Side-chain chemistry at an antibody interface with a plasmid stabilization protein

The surface covered by the binder was mostly helical, with a short stretch of strand alongside, and it mixed lysines and glutamates with leucines, isoleucines and phenylalanines. It belonged to a plasmid stabilization system protein from the Bacteroidota/Chlorobiota group, and the binder was an antibody Fv. All structures and outcomes here came from computation, and none was measured in an experiment.

Target sequence: MRKIILSKRASKRLEKLLEYLEFEWSFKVKNDFIKQLDKSLKRIQKYPESCEQTRFVKGLHMLVVTKQTSLFYQFDSETITIVTLFDNRMNPDTLKKETA

Starting design: VH: QVQLVQSGAEVKKPGASVKVSCKAFGYTSSSYFFHWVRQAPGQGLEWVGWILTVLGVTNYAQKFQGRVTMTRDTSISTAYMELSRLRSDDTAVYYCARRLRGSDGFGIWGQGTMVTVSS VL: DIQMTQSPSSVSASVGDRVTIACRASESVGSSLNWYQQRPGKAPQLLIYAASNLESGVPSRFSGSGSGTDFTLTINSLQPEDFATYYCQQDVGGTSTFGGGTKLEIK

Predicted structure:
Amino acid sequence: MRKIILSKRASKRLEKLLEYLEFEWSFKVKNDFIKQLDKSLKRIQKYPESCEQTRFVKGLHMLVVTKQTSLFYQFDSETITIVTLFDNRMNPDTLKKETA
Amino acid sequence: QVQLVQSGAEVKKPGASVKVSCKAFGYTSSSYFFHWVRQAPGQGLEWVGWILTVLGVTNYAQKFQGRVTMTRDTSISTAYMELSRLRSDDTAVYYCARRLRGSDGFGIWGQGTMVTVSS
Amino acid sequence: DIQMTQSPSSVSASVGDRVTIACRASESVGSSLNWYQQRPGKAPQLLIYAASNLESGVPSRFSGSGSGTDFTLTINSLQPEDFATYYCQQDVGGTSTFGGGTKLEIK
Repeated sequence: MRKIILSKRASKRLEKLLEYLEFEWSFKVKNDFIKQLDKSLKRIQKYPESCEQTRFVKGLHMLVVTKQTSLFYQFDSETITIVTLFDNRMNPDTLKKETA
Repeated sequence: QVQLVQSGAEVKKPGASVKVSCKAFGYTSSSYFFHWVRQAPGQGLEWVGWILTVLGVTNYAQKFQGRVTMTRDTSISTAYMELSRLRSDDTAVYYCARRLRGSDGFGIWGQGTMVTVSS
Repeated sequence: DIQMTQSPSSVSASVGDRVTIACRASESVGSSLNWYQQRPGKAPQLLIYAASNLESGVPSRFSGSGSGTDFTLTINSLQPEDFATYYCQQDVGGTSTFGGGTKLEIK
């Protein structure tokens, strides 16, 4: 099973999102998100090609975790690298800059 | 104020394993990434890896791949690092560390755990 | 793997001196470079993050500069408490590497 690696940018954004969900919503909302994230990551560890490739960057796939949150990842035979995360309405040019 | 408190010193024989704990205390519950850094006596700092505690996802430095295992118990805000097949050159102080919100560096460090491997 | 080279490995200086410590990365790390101070018997303490930002509570006599591959830590007007070992650290991507350290000793 492929190993999950989070880039520094992805790590920082995930921490900020988890804090946002807890403070601005609730502990329950944060925990529900964590459960969805865990399920989604386990799915791509098993089936990394199952998510659609983006139009922006070759080999970059989008994992939709919730209606608001998507992860963007690349993979090889051994690893899945989470490059960044955004909500679903993010500007494509910003995403391309962050993944180059 | 966030604080990291580590388990006490350990003395081990070559070939054994050691498990060091790091417990987070303080206001913020957002201690999600725990990094581990070691320092052999008289030597520099060496990054071992990290664990994302909410998911159990880990990333290890290549040098430690296959010998290190990082785990956690989120119910007690504690991260663990286990190093197996110990050698004398694994003798070091082992630190846990994390980033402070708003900075990119490791702003919070545990007090360190001395692990001594001797025959 | 990004190699981090610090120079000098040690330096002797007097209280009041200005000291510069260099750190070089084997490939570009952008601004993702941090500096730490470690006093004997203590855990490291973050001084500078993202090349040039002072961590909260760090005296203004410390400054960092550089980007890409070449970085410097400067200490203006050394104080007795500044005699310690200093480490740079890259943290680009999902991994990290420390420099070999620079021991700052009293002359």

Residues are numbered sequentially along each chain, without an antibody numbering scheme. Binder residues carry the label VH or VL, and unlabelled residues belong to the target. Each step was made on the template, meaning the best design up to that point, and was compared with it.

1. Phenylalanine in place of VH Leu52 and isoleucine in place of VH Asn59, both in CDR-H2, ranked lower than the template. The leucine had only grazed target Leu14, whereas the ring lay against Leu6, Leu14 and Leu18. The isoleucine traded a faint contact with Lys3 for equally faint ones with Ile5 and Leu6. Added hydrophobic packing would normally be expected to help, so the contacts did not explain the result.

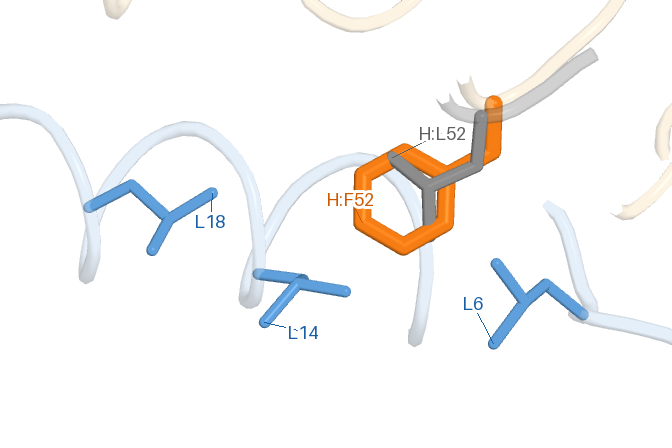
Phenylalanine in place of VH Leu52 near target Leu6, Leu14 and Leu18, with the old side chain gray, the new one orange and the target's residues blue. The close-ups each come from a single predicted structure, whose polar contacts are dashed; the discussion ignores those that don't recur across predictions.

2. Glutamine in place of VH Leu55, in CDR-H2, was computed to be unfavorable. The leucine had rested on Leu37 and Asp38 in a target helix, and the variant could not be placed reliably on the target. A polar amide was probably a poor substitute for a compact aliphatic group beside Leu37.

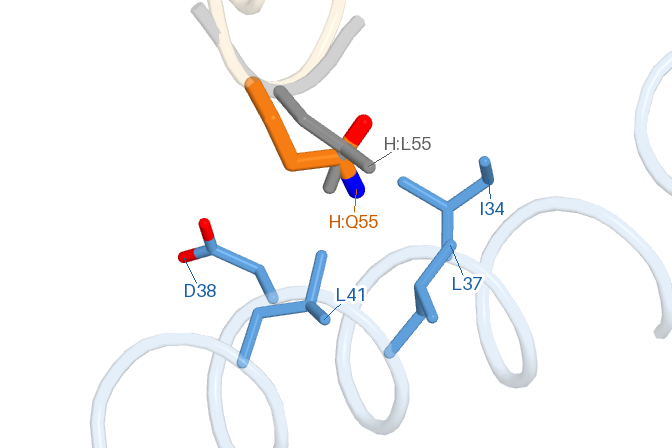
Glutamine in place of VH Leu55, with target Ile34, Leu37, Asp38 and Leu41.

3. With aspartate in place of VH Leu55 and isoleucine in place of VH Val57, the design ranked far lower. In the template, the leucine covered Leu37 and Asp38 while the valine met Ile4 on the strand. No dependable model of the new complex emerged. A carboxylate near Asp38 could have added repulsion to the loss of packing, although its effect was not separated from that of the isoleucine.

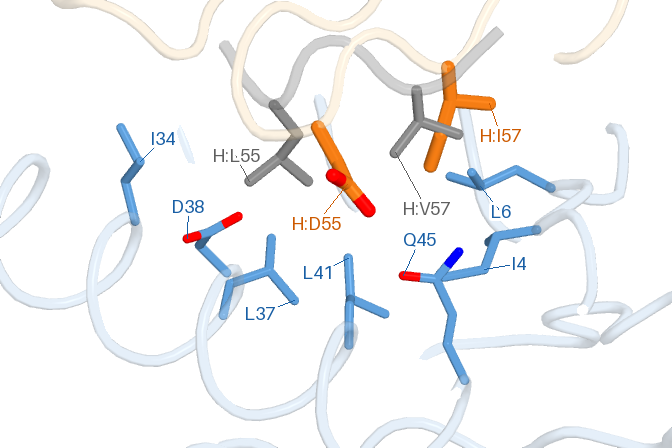
Aspartate in place of VH Leu55 and isoleucine in place of VH Val57, with target residues including Ile4, Leu6, Leu37 and Asp38.

4. Lysine in place of VH Asn59, histidine in place of VH Arg101 and tryptophan in place of VL Ser32 were together computed to be strongly unfavorable. The CDR-H3 arginine had formed a salt bridge with Glu19, the CDR-L1 serine had hydrogen-bonded to Lys8, and the asparagine had just reached Lys3. The variant's position was uncertain. Histidine, being shorter and mostly neutral, was unlikely to preserve the salt bridge, but any of the edits could have contributed.

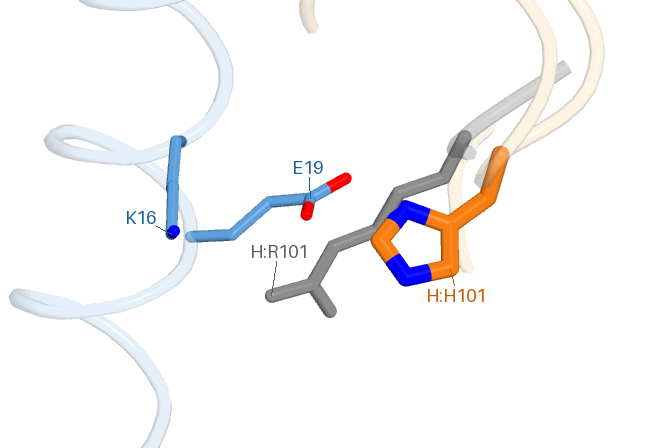
Histidine in place of VH Arg101, laid onto the template's pose, with target Lys16 and Glu19.

5. Asparagine in place of VH Ser29 and glutamate in place of VL Ser32 left the ranking about unchanged, and the template was retained. Neither residue at VH position 29 engaged the target consistently. The glutamate replaced the serine's hydrogen bond to Lys8 with packing and a salt bridge. Elsewhere, VH Asn59 gained a hydrogen bond to Lys3, but VH Arg99 came near the like charge of Lys8 and VH Tyr27 left Phe23. These gains and losses may have cancelled.

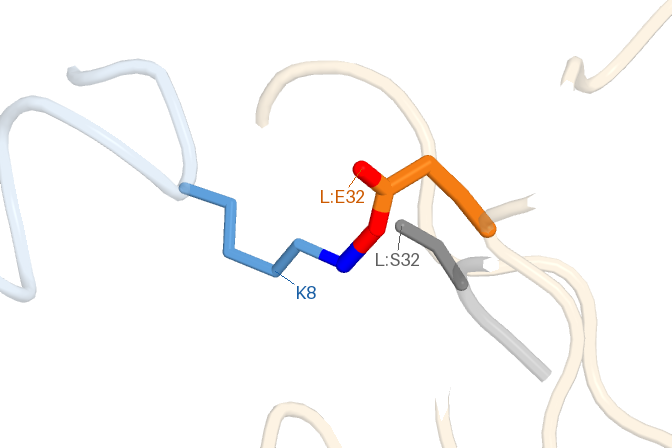
Glutamate in place of VL Ser32, with target Lys8.

6. Phenylalanine in place of VH Leu55 ranked far lower. The leucine's fit against Leu37 and Asp38 gave way to a complex too uncertain to interpret. Since a larger hydrophobic ring and polar glutamine had each lowered the ranking alone, the site seemed to select for size and shape as well as nonpolar character.

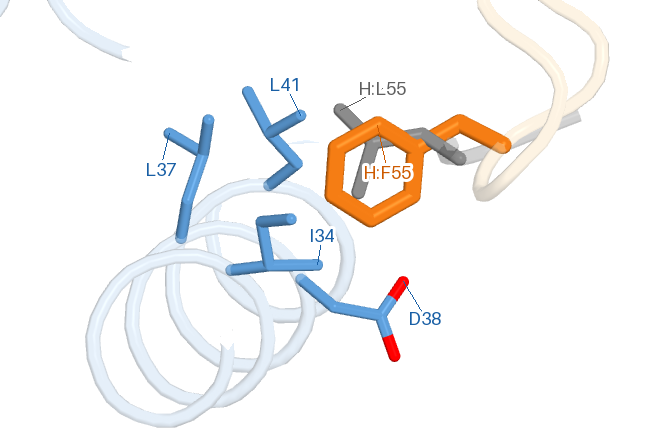
Phenylalanine in place of VH Leu55, with target Ile34, Leu37, Asp38 and Leu41.

7. Tyrosine in place of VL Ser32, paired with glutamine in place of VL Gly93, was computed to be roughly neutral and was not kept. The tyrosine gave up the hydrogen bond to Lys8 and only brushed Lys12. In CDR-L3, the glutamine made as little contact with Lys8 as the glycine had. Together with step 5, this suggested that the serine's hydrogen bond was dispensable.

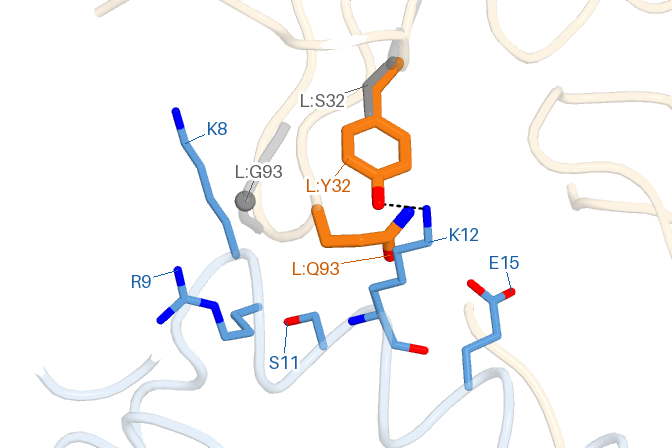
Glutamine in place of VL Gly93 and tyrosine in place of VL Ser32 near target Lys8, Arg9 and Lys12, with the old binder laid onto the new pose.

8. Asparagine in place of VH Tyr32 and proline in place of VH Asp104 gave a design that ranked far lower. The CDR-H1 tyrosine had leaned on Leu18, and the CDR-H3 aspartate had formed salt bridges with Lys8 and Lys12. The new contacts could not be assigned with confidence. Asparagine offered less surface, while proline removed a charge and may have constrained the loop, so either edit was a plausible cause.

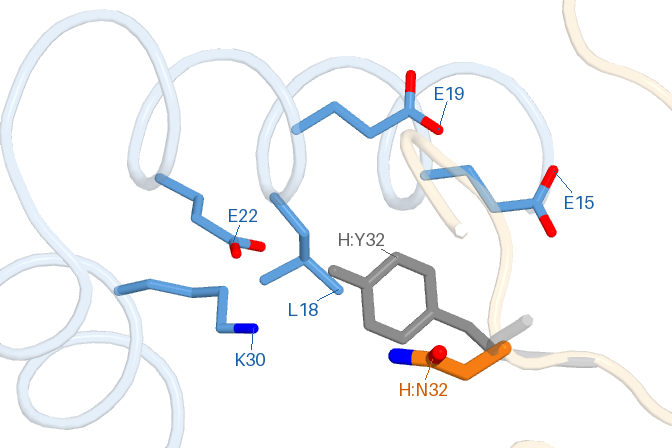
Asparagine in place of VH Tyr32, laid onto the template's pose, with target Glu15, Leu18, Glu19, Glu22 and Lys30.

9. The combination of tryptophan in place of VH Tyr32 and methionine in place of VL Asp91 was computed to be strongly unfavorable. Beforehand, the tyrosine had contacted Leu18 and the CDR-L3 aspartate had paired with the charge of Lys8. Afterwards, the Fv had no trustworthy placement. Methionine could not supply that salt bridge and the indole may have been too bulky, but their effects could not be told apart.

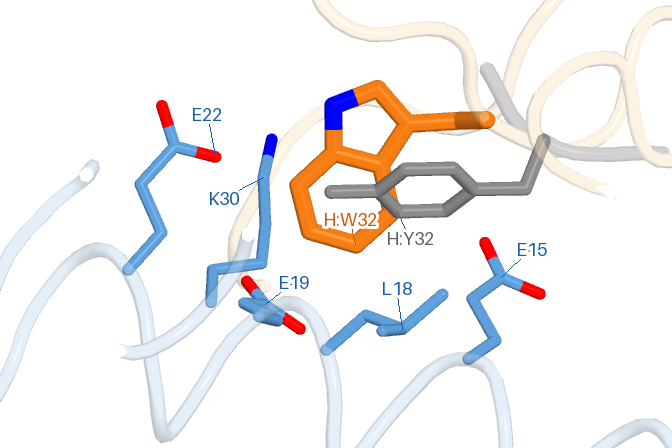
Tryptophan in place of VH Tyr32, with target Glu15, Leu18, Glu19, Glu22 and Lys30.

10. Tyrosine in place of VH Phe33, tyrosine in place of VL Asp91 and threonine in place of VL Gly94 ranked higher, and all three entered the template. In CDR-H1, the phenylalanine had lain against Ser11 and Glu15. Its replacement stayed on Glu15 and hydrogen-bonded to the side chain and backbone of Ser11. VL Tyr91 exchanged the salt bridge to Lys8 for a hydrogen bond from its own backbone, and VL Thr94 lost the glycine's light contacts with Leu6, Ser7 and Lys8. Hydrogen bonds also appeared between VH Ser31 and Glu15 and between the VL Val92 backbone and Lys8, while VH Tyr27 left Phe23 and VH Asp104 lost its salt bridge to Lys12. The new hydrogen bonding may have outweighed the losses, though no single edit could be credited.

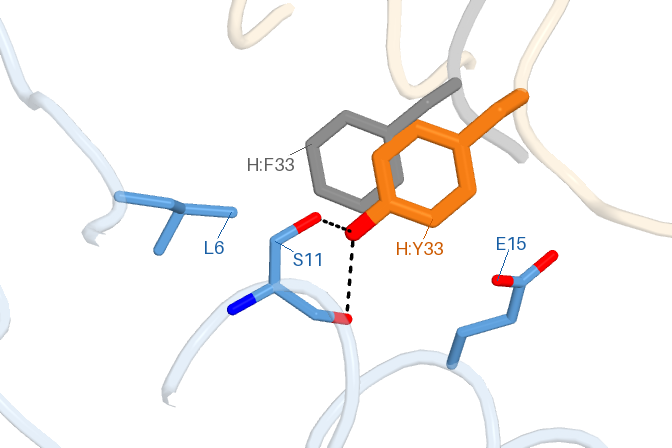
Tyrosine in place of VH Phe33, with target Leu6, Ser11 and Glu15.

11. Lysine in place of VH Tyr33 and isoleucine in place of VH Val54 were computed to be strongly unfavorable. The tyrosine had engaged Ser11 and Glu15, and the CDR-H2 valine had sat against Ile34. Lysine might have been expected to pair with Glu15, yet the prediction settled on no reliable arrangement. Loss of the ring, crowding at Ile34 or both may have been responsible.

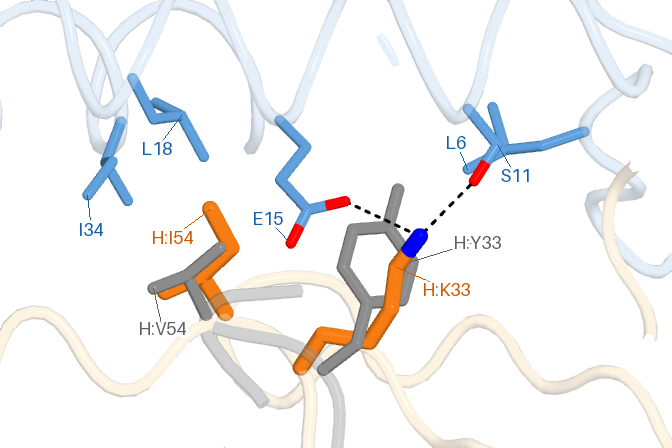
Lysine in place of VH Tyr33 and isoleucine in place of VH Val54, with target Leu6, Ser11, Glu15, Leu18 and Ile34.

12. On its own, tyrosine in place of VH Arg101 ranked lower. In this template the arginine lay along Glu19 and Phe23 and made a salt bridge with Glu19. Tyrosine preserved the packing on both residues but lost the ion pair, which suggested that positive charge mattered over this acidic stretch of helix.

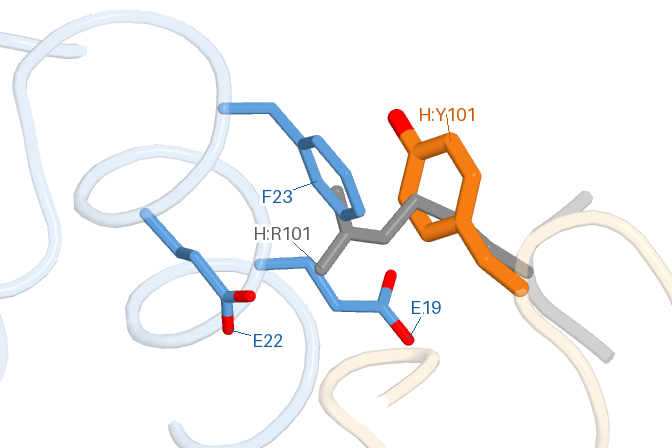
Tyrosine in place of VH Arg101, with target Glu19, Glu22 and Phe23.

13. Tyrosine in place of VH Val57 was computed to be favorable and was carried forward. Valine had contacted Ile4 and Leu6, whereas tyrosine spanned Ile4 and Leu41, and the Fv shifted on the target. VH Asp104 gained a salt bridge with Lys16 and VL Thr94 settled against Ser11. Against this, VH Arg99 approached the like charge of Lys16, and the hydrogen bonds from VH Tyr33 to the Ser11 side chain and from VL Val92 to Lys8 disappeared. The benefit may have come from a longer side chain on the hydrophobic patch, from the repositioning, or from both.

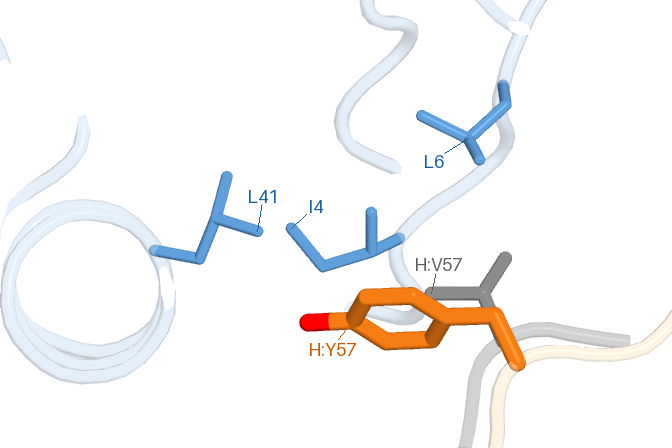
Tyrosine in place of VH Val57, with target Ile4, Leu6 and Leu41.

14. A variant with glutamine in place of VH Tyr32, phenylalanine in place of VH Tyr57 and glutamate in place of VL Gly93 ranked lower. VH Tyr32 had by now been resting on Glu19 and Lys30, and glutamine only skimmed Leu18 and Lys30. The phenylalanine kept Ile4 and Leu41 and added Leu6. Where the glycine had lightly met Lys8, Ser11 and Lys12, the glutamate pressed against Lys8 and hydrogen-bonded to the Arg9 backbone. Lost aromatic packing at VH position 32 was thus a plausible cause, although it was not isolated.

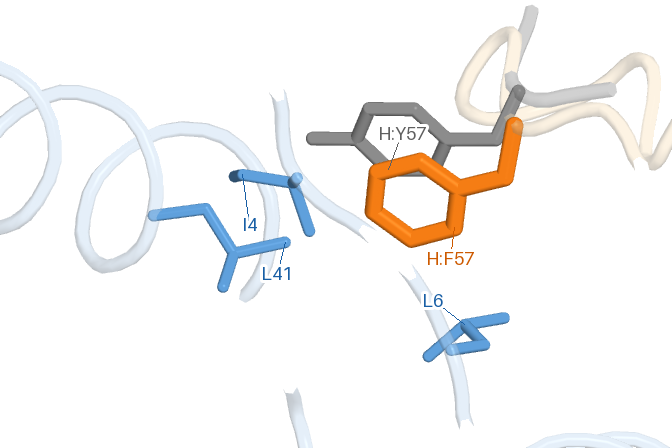
Phenylalanine in place of VH Tyr57, with target Ile4, Leu6 and Leu41.

15. Threonine in place of VH Arg99, in CDR-H3, was computed to be strongly unfavorable. The arginine had lain against Glu15 and formed salt bridges with Glu15 and Glu19, while the short, neutral threonine hardly reached Glu15. The salt bridge from VH Asp104 to Lys16 also vanished, as did the packing of VL Thr94 against Ser11 and Lys12. The arginine apparently helped to hold neighboring contacts in position, and its attraction to the glutamates seemed to outweigh any repulsion from Lys16.

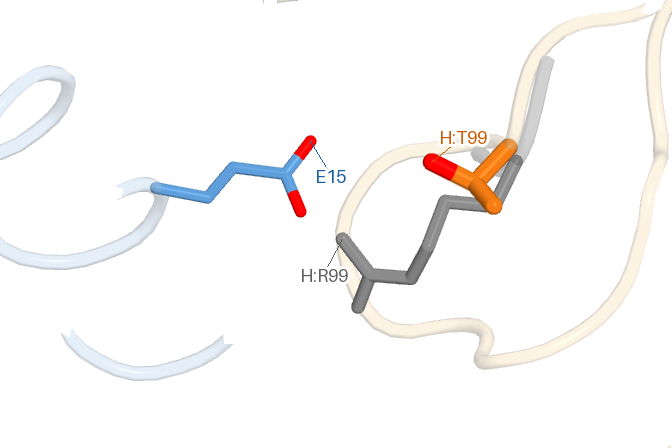
Threonine in place of VH Arg99 near target Glu15, with the old binder laid onto the new pose.

16. Phenylalanine in place of VH Ser29, asparagine in place of VH Ser30 and tyrosine in place of VL Thr94 ranked lower. Both CDR-H1 serines had been marginal, the first near Lys30 and the second near Glu22 and Lys30. The phenylalanine found no lasting partner, and the asparagine merely grazed Leu18. The tyrosine kept the threonine's contacts with Ser11 and Lys12 and added packing and a hydrogen bond at Glu15. These contacts did not account for the decline.

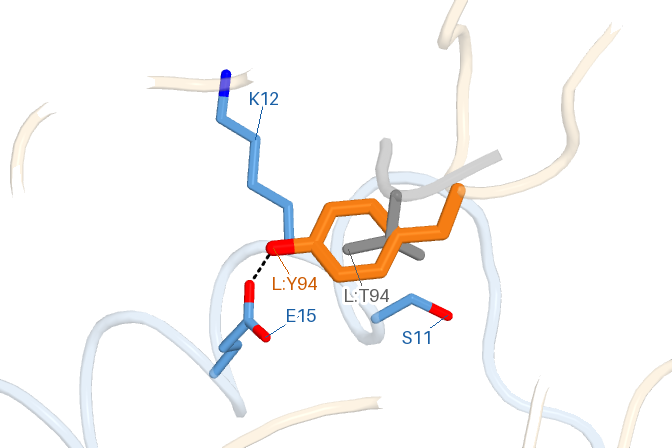
Tyrosine in place of VL Thr94, with target Ser11, Lys12 and Glu15.

17. With phenylalanine in place of VH Tyr33 and leucine in place of VH Tyr57, the design ranked higher and became the template. The phenylalanine remained on Glu15 but gave up the tyrosine's packing on Ser11 and its hydrogen bond to that residue's backbone. The leucine held Ile4 and exchanged Leu41 for Leu6, while VL Thr94 came away from Lys12. Leucine may have suited the aliphatic strand residues, but the contacts gave no clear explanation and neither edit was tested alone.

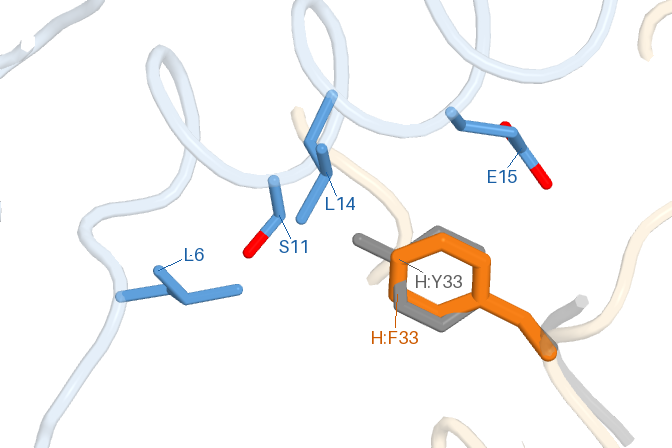
Phenylalanine in place of VH Tyr33, with target Leu6, Ser11, Leu14 and Glu15.

The design from step 17 was the best of the series. It ranked far higher than the start, and its interface was predicted with confidence. It carried leucine in place of VH Val57, tyrosine in place of VL Asp91 and threonine in place of VL Gly94, with VH position 33 back at its starting phenylalanine.

Final design: VH: QVQLVQSGAEVKKPGASVKVSCKAFGYTSSSYFFHWVRQAPGQGLEWVGWILTVLGLTNYAQKFQGRVTMTRDTSISTAYMELSRLRSDDTAVYYCARRLRGSDGFGIWGQGTMVTVSS VL: DIQMTQSPSSVSASVGDRVTIACRASESVGSSLNWYQQRPGKAPQLLIYAASNLESGVPSRFSGSGSGTDFTLTINSLQPEDFATYYCQQYVGTTSTFGGGTKLEIK

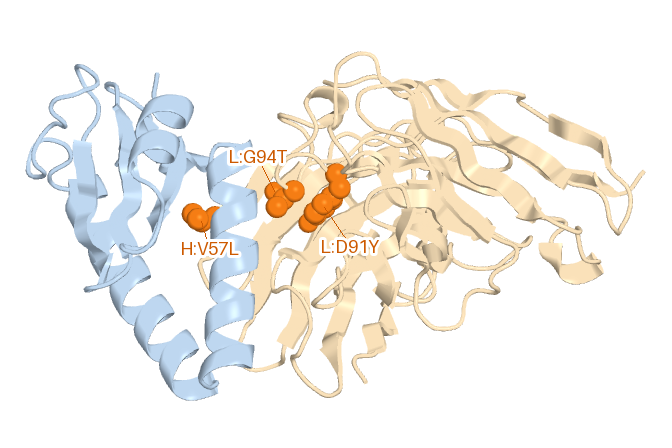
The whole final complex, with the target pale blue, the binder pale orange and the side chains that differ from the start as orange spheres.

Over the target's hydrophobic patch, the predictions favored aliphatic side chains in CDR-H2: VH Val54 on Ile34, VH Leu55 on Leu37 and Asp38, and VH Leu57 on Ile4 and Leu6. VH position 57 also accommodated tyrosine, whereas every variant with a polar, acidic or aromatic residue at VH position 55 ranked lower.

Over the charged helical surface, they favored complementary charges in CDR-H3. In the final model, VH Arg99 paired with Glu15 and Glu19, VH Arg101 lay on Glu19 and Phe23 while pairing with Glu24, and VH Asp104 paired with Lys16. Single edits supported both arginines, but the aspartate was changed only alongside another edit.

Around these, the preferred design used aromatic rings and small hydroxyl side chains. VH Phe33 covered Glu15, which also took hydrogen bonds from VH Ser31 and VL Tyr91. VH Tyr32 hydrogen-bonded to Glu22 and Lys30, and VL Thr94 rested on Ser11. The evidence here was less direct, since it came from combined edits and modelled contacts.

For predicted binding, the clearest things to avoid were replacing VH Leu55 and removing the charge of VH Arg99 or VH Arg101. More tentatively, the predictions favored keeping tyrosine at VH position 32 and an aromatic ring at VH position 33, and they gave little support to adding bulky rings simply to make more contact.